The surface covered by the binder lies on a DUF4258 domain-containing protein from Rhodocyclales. It takes in a short loop, several strands and an adjoining stretch of helix, with charged side chains interspersed among nonpolar ones. The binder is a nanobody, and both chains are numbered sequentially, without an antibody numbering scheme. All structures and binding effects described here come from calculation, not experiment.

Target sequence: MTPIESFPPSEHQARQWMQEAAEGRRRLLFSLHAEERMQQRKIGRRQIIQVLRTGTVSEPLHQDVRGDWRCNVSGRSAGMRLTVGVVLKQKPDGAWVVVATAFEGE

Starting nanobody: QVQLQESGGGLVQAGDSLRLSCTTSGSKLSFDVMGWFRQAPGEEREFGASIFSDGSTRYADSVKGRFTISRDNAKNTVYLQMNSLKAEDTAVYYCAAAYDDPGDGGFGPEYWGQGTQVTVSS

Structure prediction before any mutation:
């Protein structure tokens, strides 16, 4: 049984979880919507992962319509400033990081 | 184009009840989740309640037991029944809706109304 992580996380904890996900130490998922946006906007998974690893929270943690916790993280990758919309899901095996959308700019 | 319109806000006394309505219109009317948020002056927008297509509901602790979310699919309307109102419930109340994304968690676009003011005087 994994430890139950507290919700909502602090911004610092959210950054740690995103870094862990980018490095394969935490579950990372891409929603269908995110994959469609990435294809439309020509954003690669590698660029998303770099932003998760090194980016800065650009829209603070808040709850979405479902009551799930969500934030934006922004950073540069391959000469492009990208924003990645992330949902943090509380699961029995720990928090999952879900990429919900991605776009150029902030 | 999806549109959400809130109504039913106003000025009431502490202890009173008030029912908010949110009517949806547009090209697709069967949202997978609808909910209510509120924003008090100088505060960030706060989750209040949501209702899912299967009828299940979710509430913030601050309103649990006093507020009830419900929906009437024939009228494309979601309601927030607010009982035992307190001064701290004073806020602009926003309706929101979303469709499921087939991935985990349903992260499609969210749609928002323009808000309705609720003021609770003591």
């Amino acid at each position: 049984m994994t430890p139950i992580e507290s919700f909502p996380p602090s911004e610092h904890q959210a950054r740690q979880w995103m870094q862990e996900a980018a490095e394969g130490r935490r579950r990372l998922l891409f929603s269908l919507h995110a994959e469609e946006r990435m294809q439309q906007r020509k954003i690669g998974r590698r660029q998303i992962i770099q932003v998760l690893r090194t980016g800065t929270v650009s829209e603070p943690l808040h709850q979405d319509v479902r009551g799930d916790w969500r934030c934006n993280v922004s950073g540069r990758s391959a000469g492009m400033r990208l924003t990645v919309g992330v949902v943090l899901k509380q699961k029995p095996d720990g928090a999952w990081v879900v990429v919900a959308t991605a776009f150029e700019g902030e | 184009q999806v549109q959400l319109q809130e109504s039913g806000g106003g000025l009431v006394q502490a202890g009173d009840s008030l029912r908010l309505s949110c009517t949806t219109s547009g090209s697709k009317l069967s949202f997978d989740v609808m909910g209510w948020f509120r924003q008090a002056p100088g505060e960030e927008r706060e989750f209040g309640a949501s209702i899912f297509s299967d009828g299940s509901t979710r509430y913030a602790d601050s309103v649990k037991g006093r507020f009830t979310i419900s929906r009437d699919n024939a009228k494309n309307t979601v309601y927030l029944q607010m009982n035992s109102l307190k001064a701290e419930d004073t806020a602009v109340y926003y309706c929101a809706a979303a469709y499921d994304d087939p991935g985990d968690g349903g992260f499609g676009p969210e749609y928002w109304g323009q808000g309705t003011q609720v003021t609770v005087s003591s």

In the starting model, the nanobody gathers around the target's Val65 and Arg66 loop. Its Val33, Phe37, Ala96 and Glu110 lie against Val65, while Phe52 and Asp100 meet Arg66. From CDR3, Phe107 reaches the target's Val87 and Ala100. Each candidate is made from the current lead and compared with it.

The first candidate changes Gly105 to Leu in CDR3, and predicted affinity rises. The glycine offers only a backbone hydrogen bond to the target's Arg66. Leucine gives that up and settles against the target's Ser31 and Val98, while the binder's Asp104 gains a salt bridge to Arg66. Covering nonpolar strand surface probably helps, and this candidate becomes the current lead.

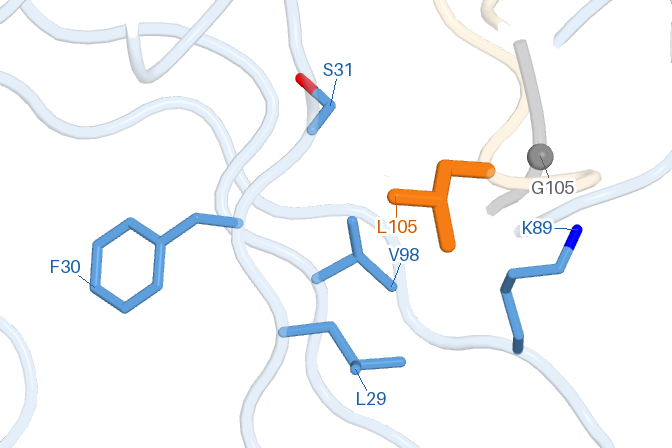
Gly105 to Leu near the target's Ser31 and Val98, with the old side chain gray, the new one orange and target residues blue. Each close-up shows one of several predicted models, with close polar atoms joined by dashes; the discussion ignores those that don't recur across predictions.

Gly35 to Phe, Leu105 to Pro and Glu110 to Leu, made together, are strongly disfavored by the calculation, which finds no dependable binding arrangement. In the lead, Gly35 of CDR1 grazes the target's Val65, and Glu110 hydrogen-bonds to that residue's backbone. A ring could crowd the first site, and proline could distort the newly placed Leu105 segment, but the effects cannot be separated.

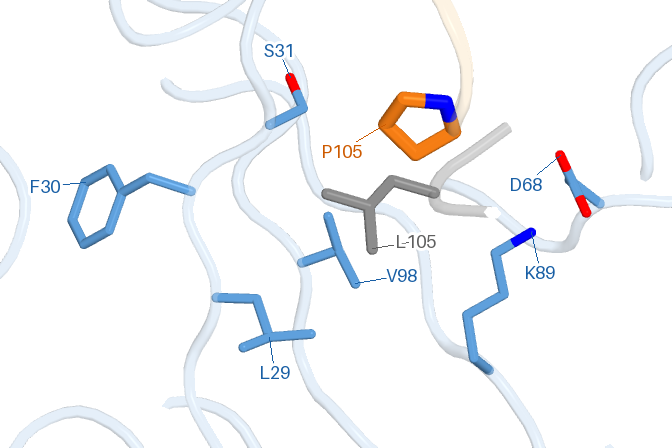
Leu105 to Pro, with the target's Ser31, Lys89 and Val98.

With Gly35 to His, Ala96 to Ser and Ala97 to Ile, predicted affinity falls sharply, and the binder's placement becomes uncertain. All three original residues are small and lie near the target's Val65, Ala96 most closely. Added bulk and polarity may both be unwelcome beside this nonpolar side chain.

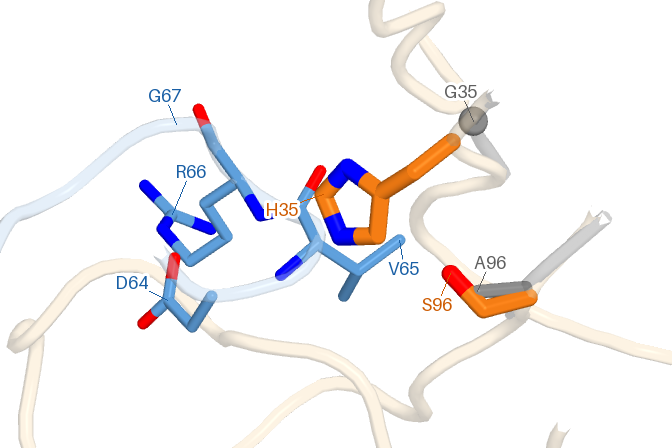
Gly35 to His and Ala96 to Ser, laid onto the earlier pose beside the target's Asp64, Val65 and Arg66.

Changing Glu110 to Tyr alone makes the modelled interaction weaker. The glutamate sits near the target's Asp64, so removing its negative charge might seem helpful. Tyrosine still touches Asp64 and Val65, but the hydrogen bond to the Val65 backbone disappears. Elsewhere, the binder's Asp104 loses its salt bridge to Arg66 and Pro102 leaves the target's Leu32. New backbone bonds from Tyr99 and Gly106 to Arg66 apparently do not compensate, and the lead keeps its glutamate.

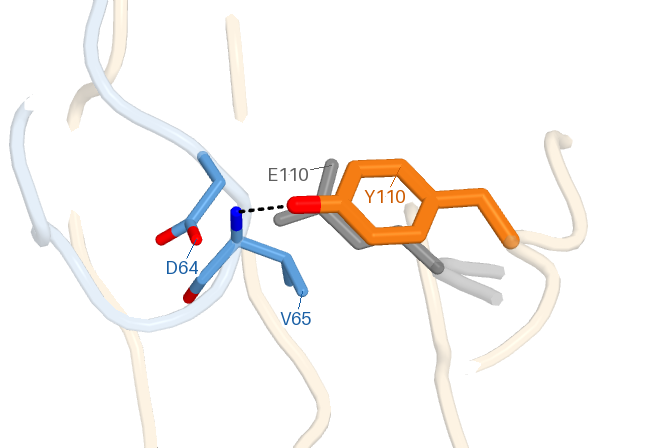
Glu110 to Tyr, with the target's Asp64 and Val65.

Gly106 to Arg brings a large fall in predicted affinity and leaves the complex poorly defined. This CDR3 glycine passes lightly by the target's Asp64, Arg66 and Arg70. A long, positive side chain may find too little room there and be repelled by those arginines.

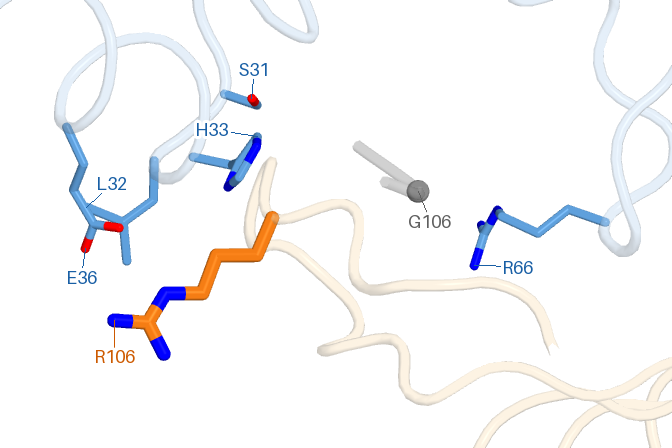
Gly106 to Arg, laid onto the earlier pose near the target's Ser31, His33 and Arg66.

The next candidate combines Ser50 to Leu, Phe52 to Gly and Asp104 to Arg. The calculation heavily disfavors it and cannot place it reliably. In the lead, Ser50 skirts the target's Val65 and Arg66, Phe52 rests on Arg66, and Asp104 pairs with Arg66 and Lys89's fellow lysine, Lys91. Losing the ring and reversing the charge could each hurt in such positive surroundings.

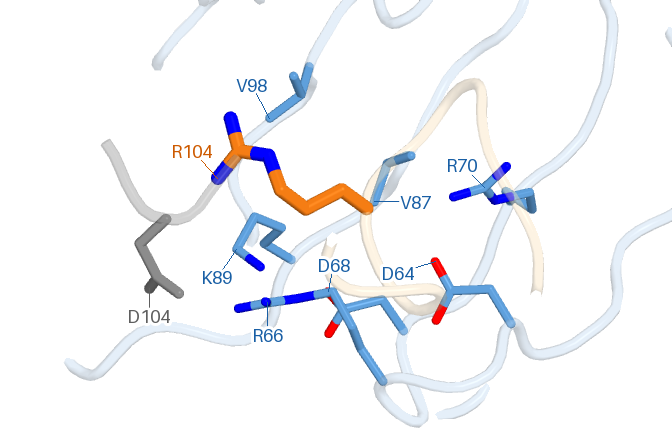
Asp104 to Arg, laid onto the earlier pose near the target's Arg66, Arg70 and Lys89.

When Arg58 to Glu is introduced in CDR2, predicted affinity falls. The arginine forms a salt bridge with the target's Asp68, hydrogen-bonds to the Arg66 backbone and lies against Gly67. Glutamate keeps only a faint touch on Gly67, and the binder's Asp104 shifts from Arg66 toward the target's Ser31 and Leu32. Placing an acid where a base had paired with Asp68 is a likely cause, and Arg58 stays.

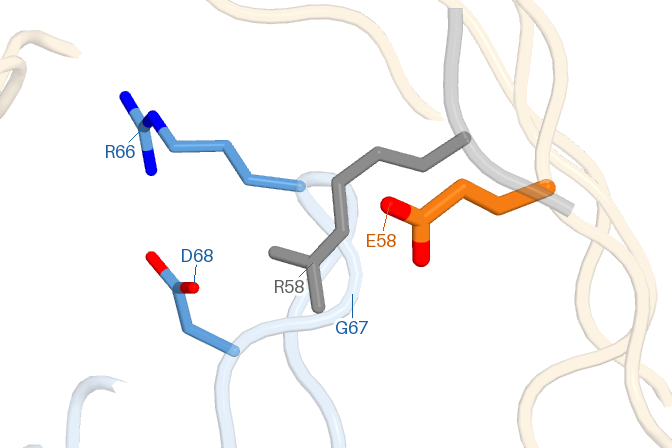
Arg58 to Glu, with the target's Arg66, Gly67 and Asp68.

Asp100 to Asn, Asp104 to Glu and Leu105 to Asn together leave predicted affinity about the same. Asn100 replaces a salt bridge to the target's Arg66 with a hydrogen bond. Glu104 abandons Arg66 and Lys91 for a backbone hydrogen bond with the target's Arg41, and Asn105 moves from Ser31 and Val98 to the target's Phe103. CDR3 seems to find another, comparable arrangement, and the lead is unchanged.

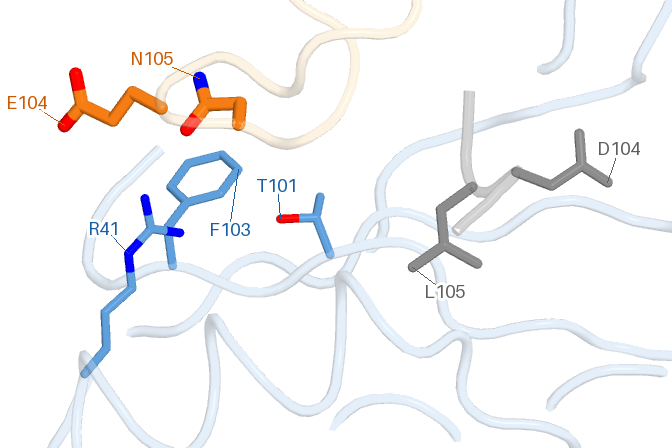
Leu105 to Asn and Asp104 to Glu near the target's Arg41 and Phe103, with the old binder laid onto the new pose.

For Glu110 to Asp, the modelled interaction gets much weaker, with no trustworthy docked structure. Aspartate retains the negative charge near the target's Asp64 but is one methylene shorter. It may keep the repulsion while failing to reach the Val65 backbone, although that is a modest explanation for so large an effect.

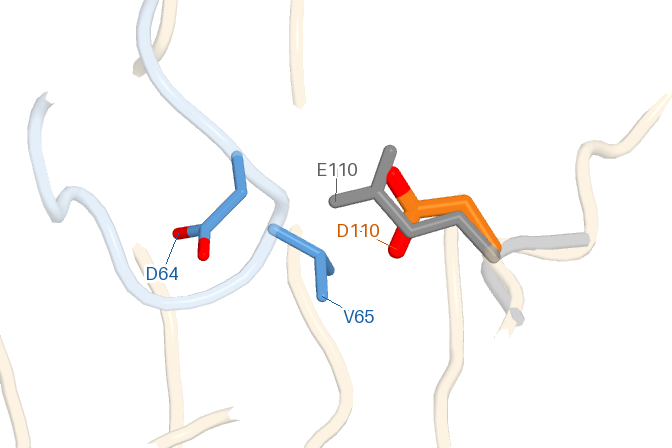
Glu110 to Asp, with the target's Asp64 and Val65.

Asp100 to Gln makes little difference to the calculation. The salt bridge to the target's Arg66 gives way to a glancing contact, suggesting that this ion pair contributes little overall, as the earlier asparagine also hinted. The lead retains Asp100.

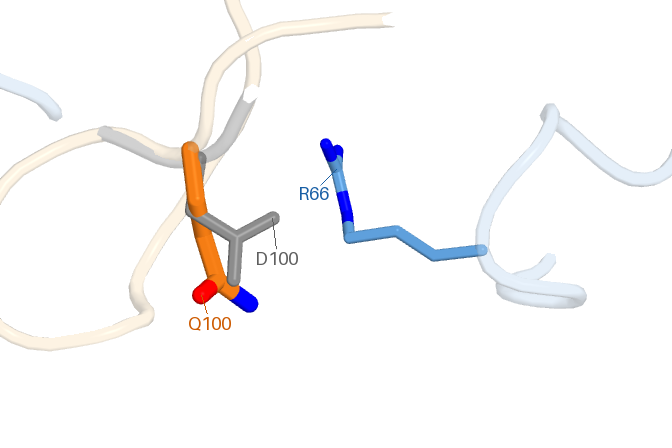
Asp100 to Gln, with the target's Arg66.

Predicted affinity drops steeply for Arg58 to Leu, Asp104 to Tyr and Gly106 to Leu, and the model settles on no clear orientation. The combination removes the charges that pair with the target's Asp68, Arg66 and Lys91, and adds bulk at binder position 106. Mutations at 58 and 106 have each been disfavored alone, so there are several possible causes.

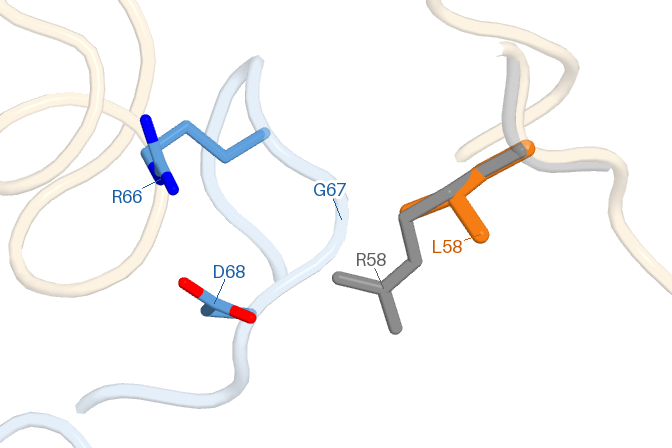
Arg58 to Leu, laid onto the earlier pose beside the target's Arg66, Gly67 and Asp68.

Another candidate carries Ala98 to Ile, Phe107 to Ala and Glu110 to Tyr, and the modelled interaction gets stronger. Where Ala98 hardly reaches the target's Val65, isoleucine presses against both Val65 and Asp64. Ala107 surrenders the phenylalanine's contacts with the target's Arg70 and Val87, stays on its Ala100, and makes a backbone hydrogen bond with Ser31. Tyr110 now reaches Arg70 and, unlike the lone tyrosine mutation, preserves the bond to the Val65 backbone.

The surroundings adjust too. The binder's Asp32 gains a salt bridge to Arg66, Ser50 bonds to the Val65 backbone, and Leu105 makes a backbone bond with Lys89, while Phe47 leaves Gln63 and Gly67 and Arg58 releases Asp68. The tyrosine's value appears to depend on its neighbors, perhaps because trimming Phe107 opens access to Arg70. No single mutation can be credited, and all three enter the current lead.

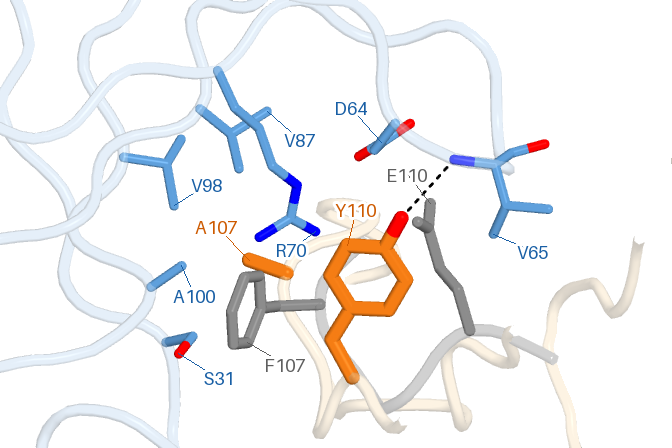
Phe107 to Ala and Glu110 to Tyr, with the target's Ser31, Val65, Arg70 and Ala100.

Asp32 to His, Ser50 to Gly and Phe52 to Tyr are strongly disfavored as a set, and the resulting complex is uncertain. In the lead, these binder positions supply a salt bridge to Arg66, a hydrogen bond to the Val65 backbone and a ring against Arg66, respectively. Removing the acid and the serine hydroxyl together plausibly loosens the hold on this loop.

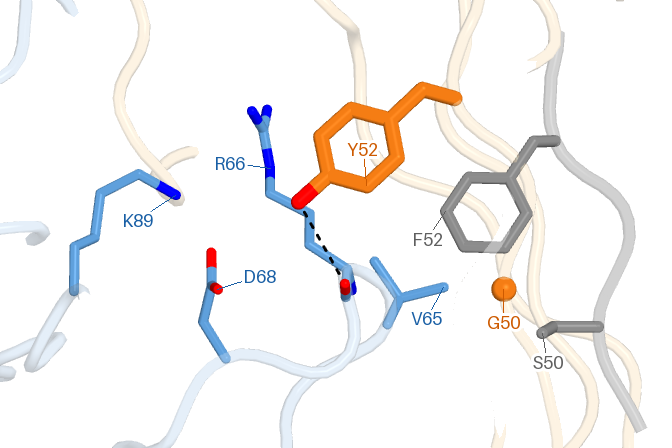
Phe52 to Tyr and Ser50 to Gly, with the target's Val65 and Arg66.

With Gly103 to Ser in CDR3, predicted affinity rises. The glycine has no consistent partner, whereas serine rests against the target's Ser31. The binder's Asp101 also comes against Ser31 and hydrogen-bonds to the backbone of the target's Leu32. A small side chain may steady this turn beside the helix, and Ser103 is carried forward.

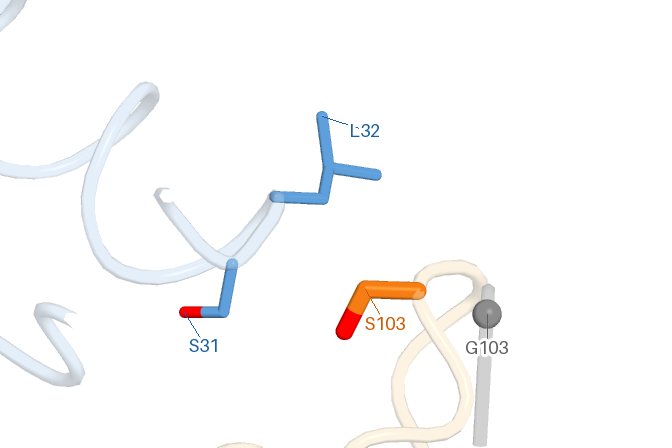
Gly103 to Ser, with the target's Ser31 and Leu32.

Next door, Pro102 to Gly is favored by the calculation. The proline's contact with the target's Leu32 largely disappears, but Ser103 takes up that surface. The binder's Asp101 moves from Ser31 to the target's His33, and Leu105 trades the target's Trp96 for Ser31. Glycine's flexibility probably lets its neighbors fit better, and it joins the current lead.

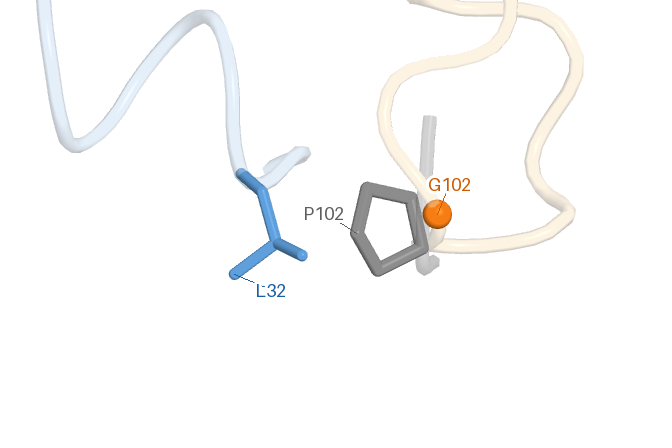
Pro102 to Gly, with the target's Leu32.

Gly35 to Pro weakens the modelled interaction greatly, leaving no convincing bound arrangement. The glycine has only marginal contact with the target's Val65, so lost contacts explain little. Proline adds bulk and removes a backbone hydrogen-bond donor, which could disturb either the space for Val65 or the nanobody's own fold.

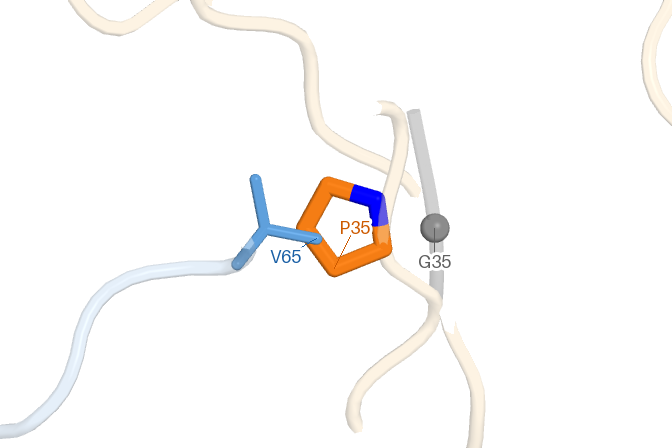
Gly35 to Pro, laid onto the earlier pose beside the target's Val65.

Combining Gly35 to Lys, Gly108 to Tyr and Tyr111 to Gly sends predicted affinity far down, and the binding mode is unresolved. The original residues only brush the target's Val65, His33 and Arg37, respectively. Crowding or a change in CDR3 shape could be responsible, but such light contacts do not identify a cause.

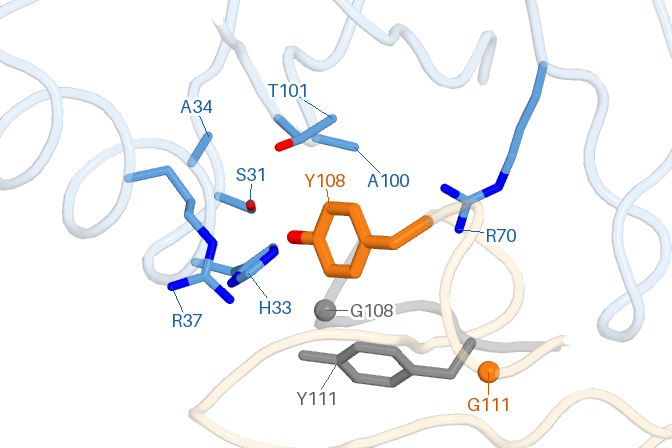
Gly108 to Tyr and Tyr111 to Gly, laid onto the earlier pose near the target's His33 and Arg37.

For Asp32 to Gly, Gly35 to Val and Ser103 to Thr, the calculation is again strongly unfavorable and gives no reliable placement. The candidate loses the acid that pairs with the target's Arg66 and adds branched side chains beside its Val65 and Leu32. Every replacement of Gly35 has accompanied a large predicted loss, though only proline is tested alone.

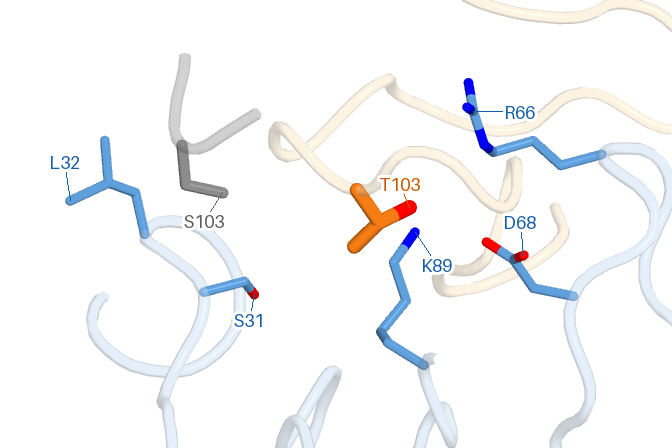
Ser103 to Thr, laid onto the earlier pose near the target's Ser31 and Leu32.

The best design overall carries Ala98 to Ile, Pro102 to Gly, Gly103 to Ser, Gly105 to Leu, Phe107 to Ala and Glu110 to Tyr, all in CDR3. The calculation favors it far above the starting nanobody and models its interface with confidence.

Final nanobody: QVQLQESGGGLVQAGDSLRLSCTTSGSKLSFDVMGWFRQAPGEEREFGASIFSDGSTRYADSVKGRFTISRDNAKNTVYLQMNSLKAEDTAVYYCAAIYDDGSDLGAGPYYWGQGTQVTVSS

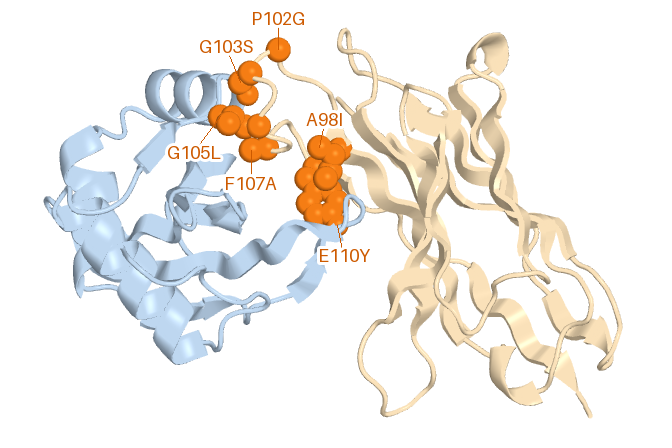
The whole final complex, with the target pale blue, the binder pale orange and side chains that differ from the start as orange spheres.

The predictions favor a binder that encloses the target's Val65 and Arg66. Val65 takes nonpolar surface from the binder's Val33, Phe37, Ala96, Ile98 and Tyr110, with Ser50 and Tyr110 hydrogen-bonding to its backbone. Arg66 is met by an acid at binder position 32 and a ring at 52, whereas the charge at 100 appears dispensable. Along the target's strands, the preferred arrangement places Leu105 on its Val98 and a small Ala107 on its Ala100, with Ile98, Ala107 and Tyr110 supported only as a set. Beside the target's Leu32 and His33, the predictions favor a flexible Gly102 between the hydrogen-bonding Asp101 and a small Ser103.

The changes to avoid, by the same calculations, are replacing the binder's Gly35 or Gly106, putting an acid at 58 near the target's Asp68, and shortening Glu110 to aspartate or making it tyrosine without the accompanying mutations. Glycines that scarcely touch this target may still be supplying room or backbone shape that the rest of the interface needs.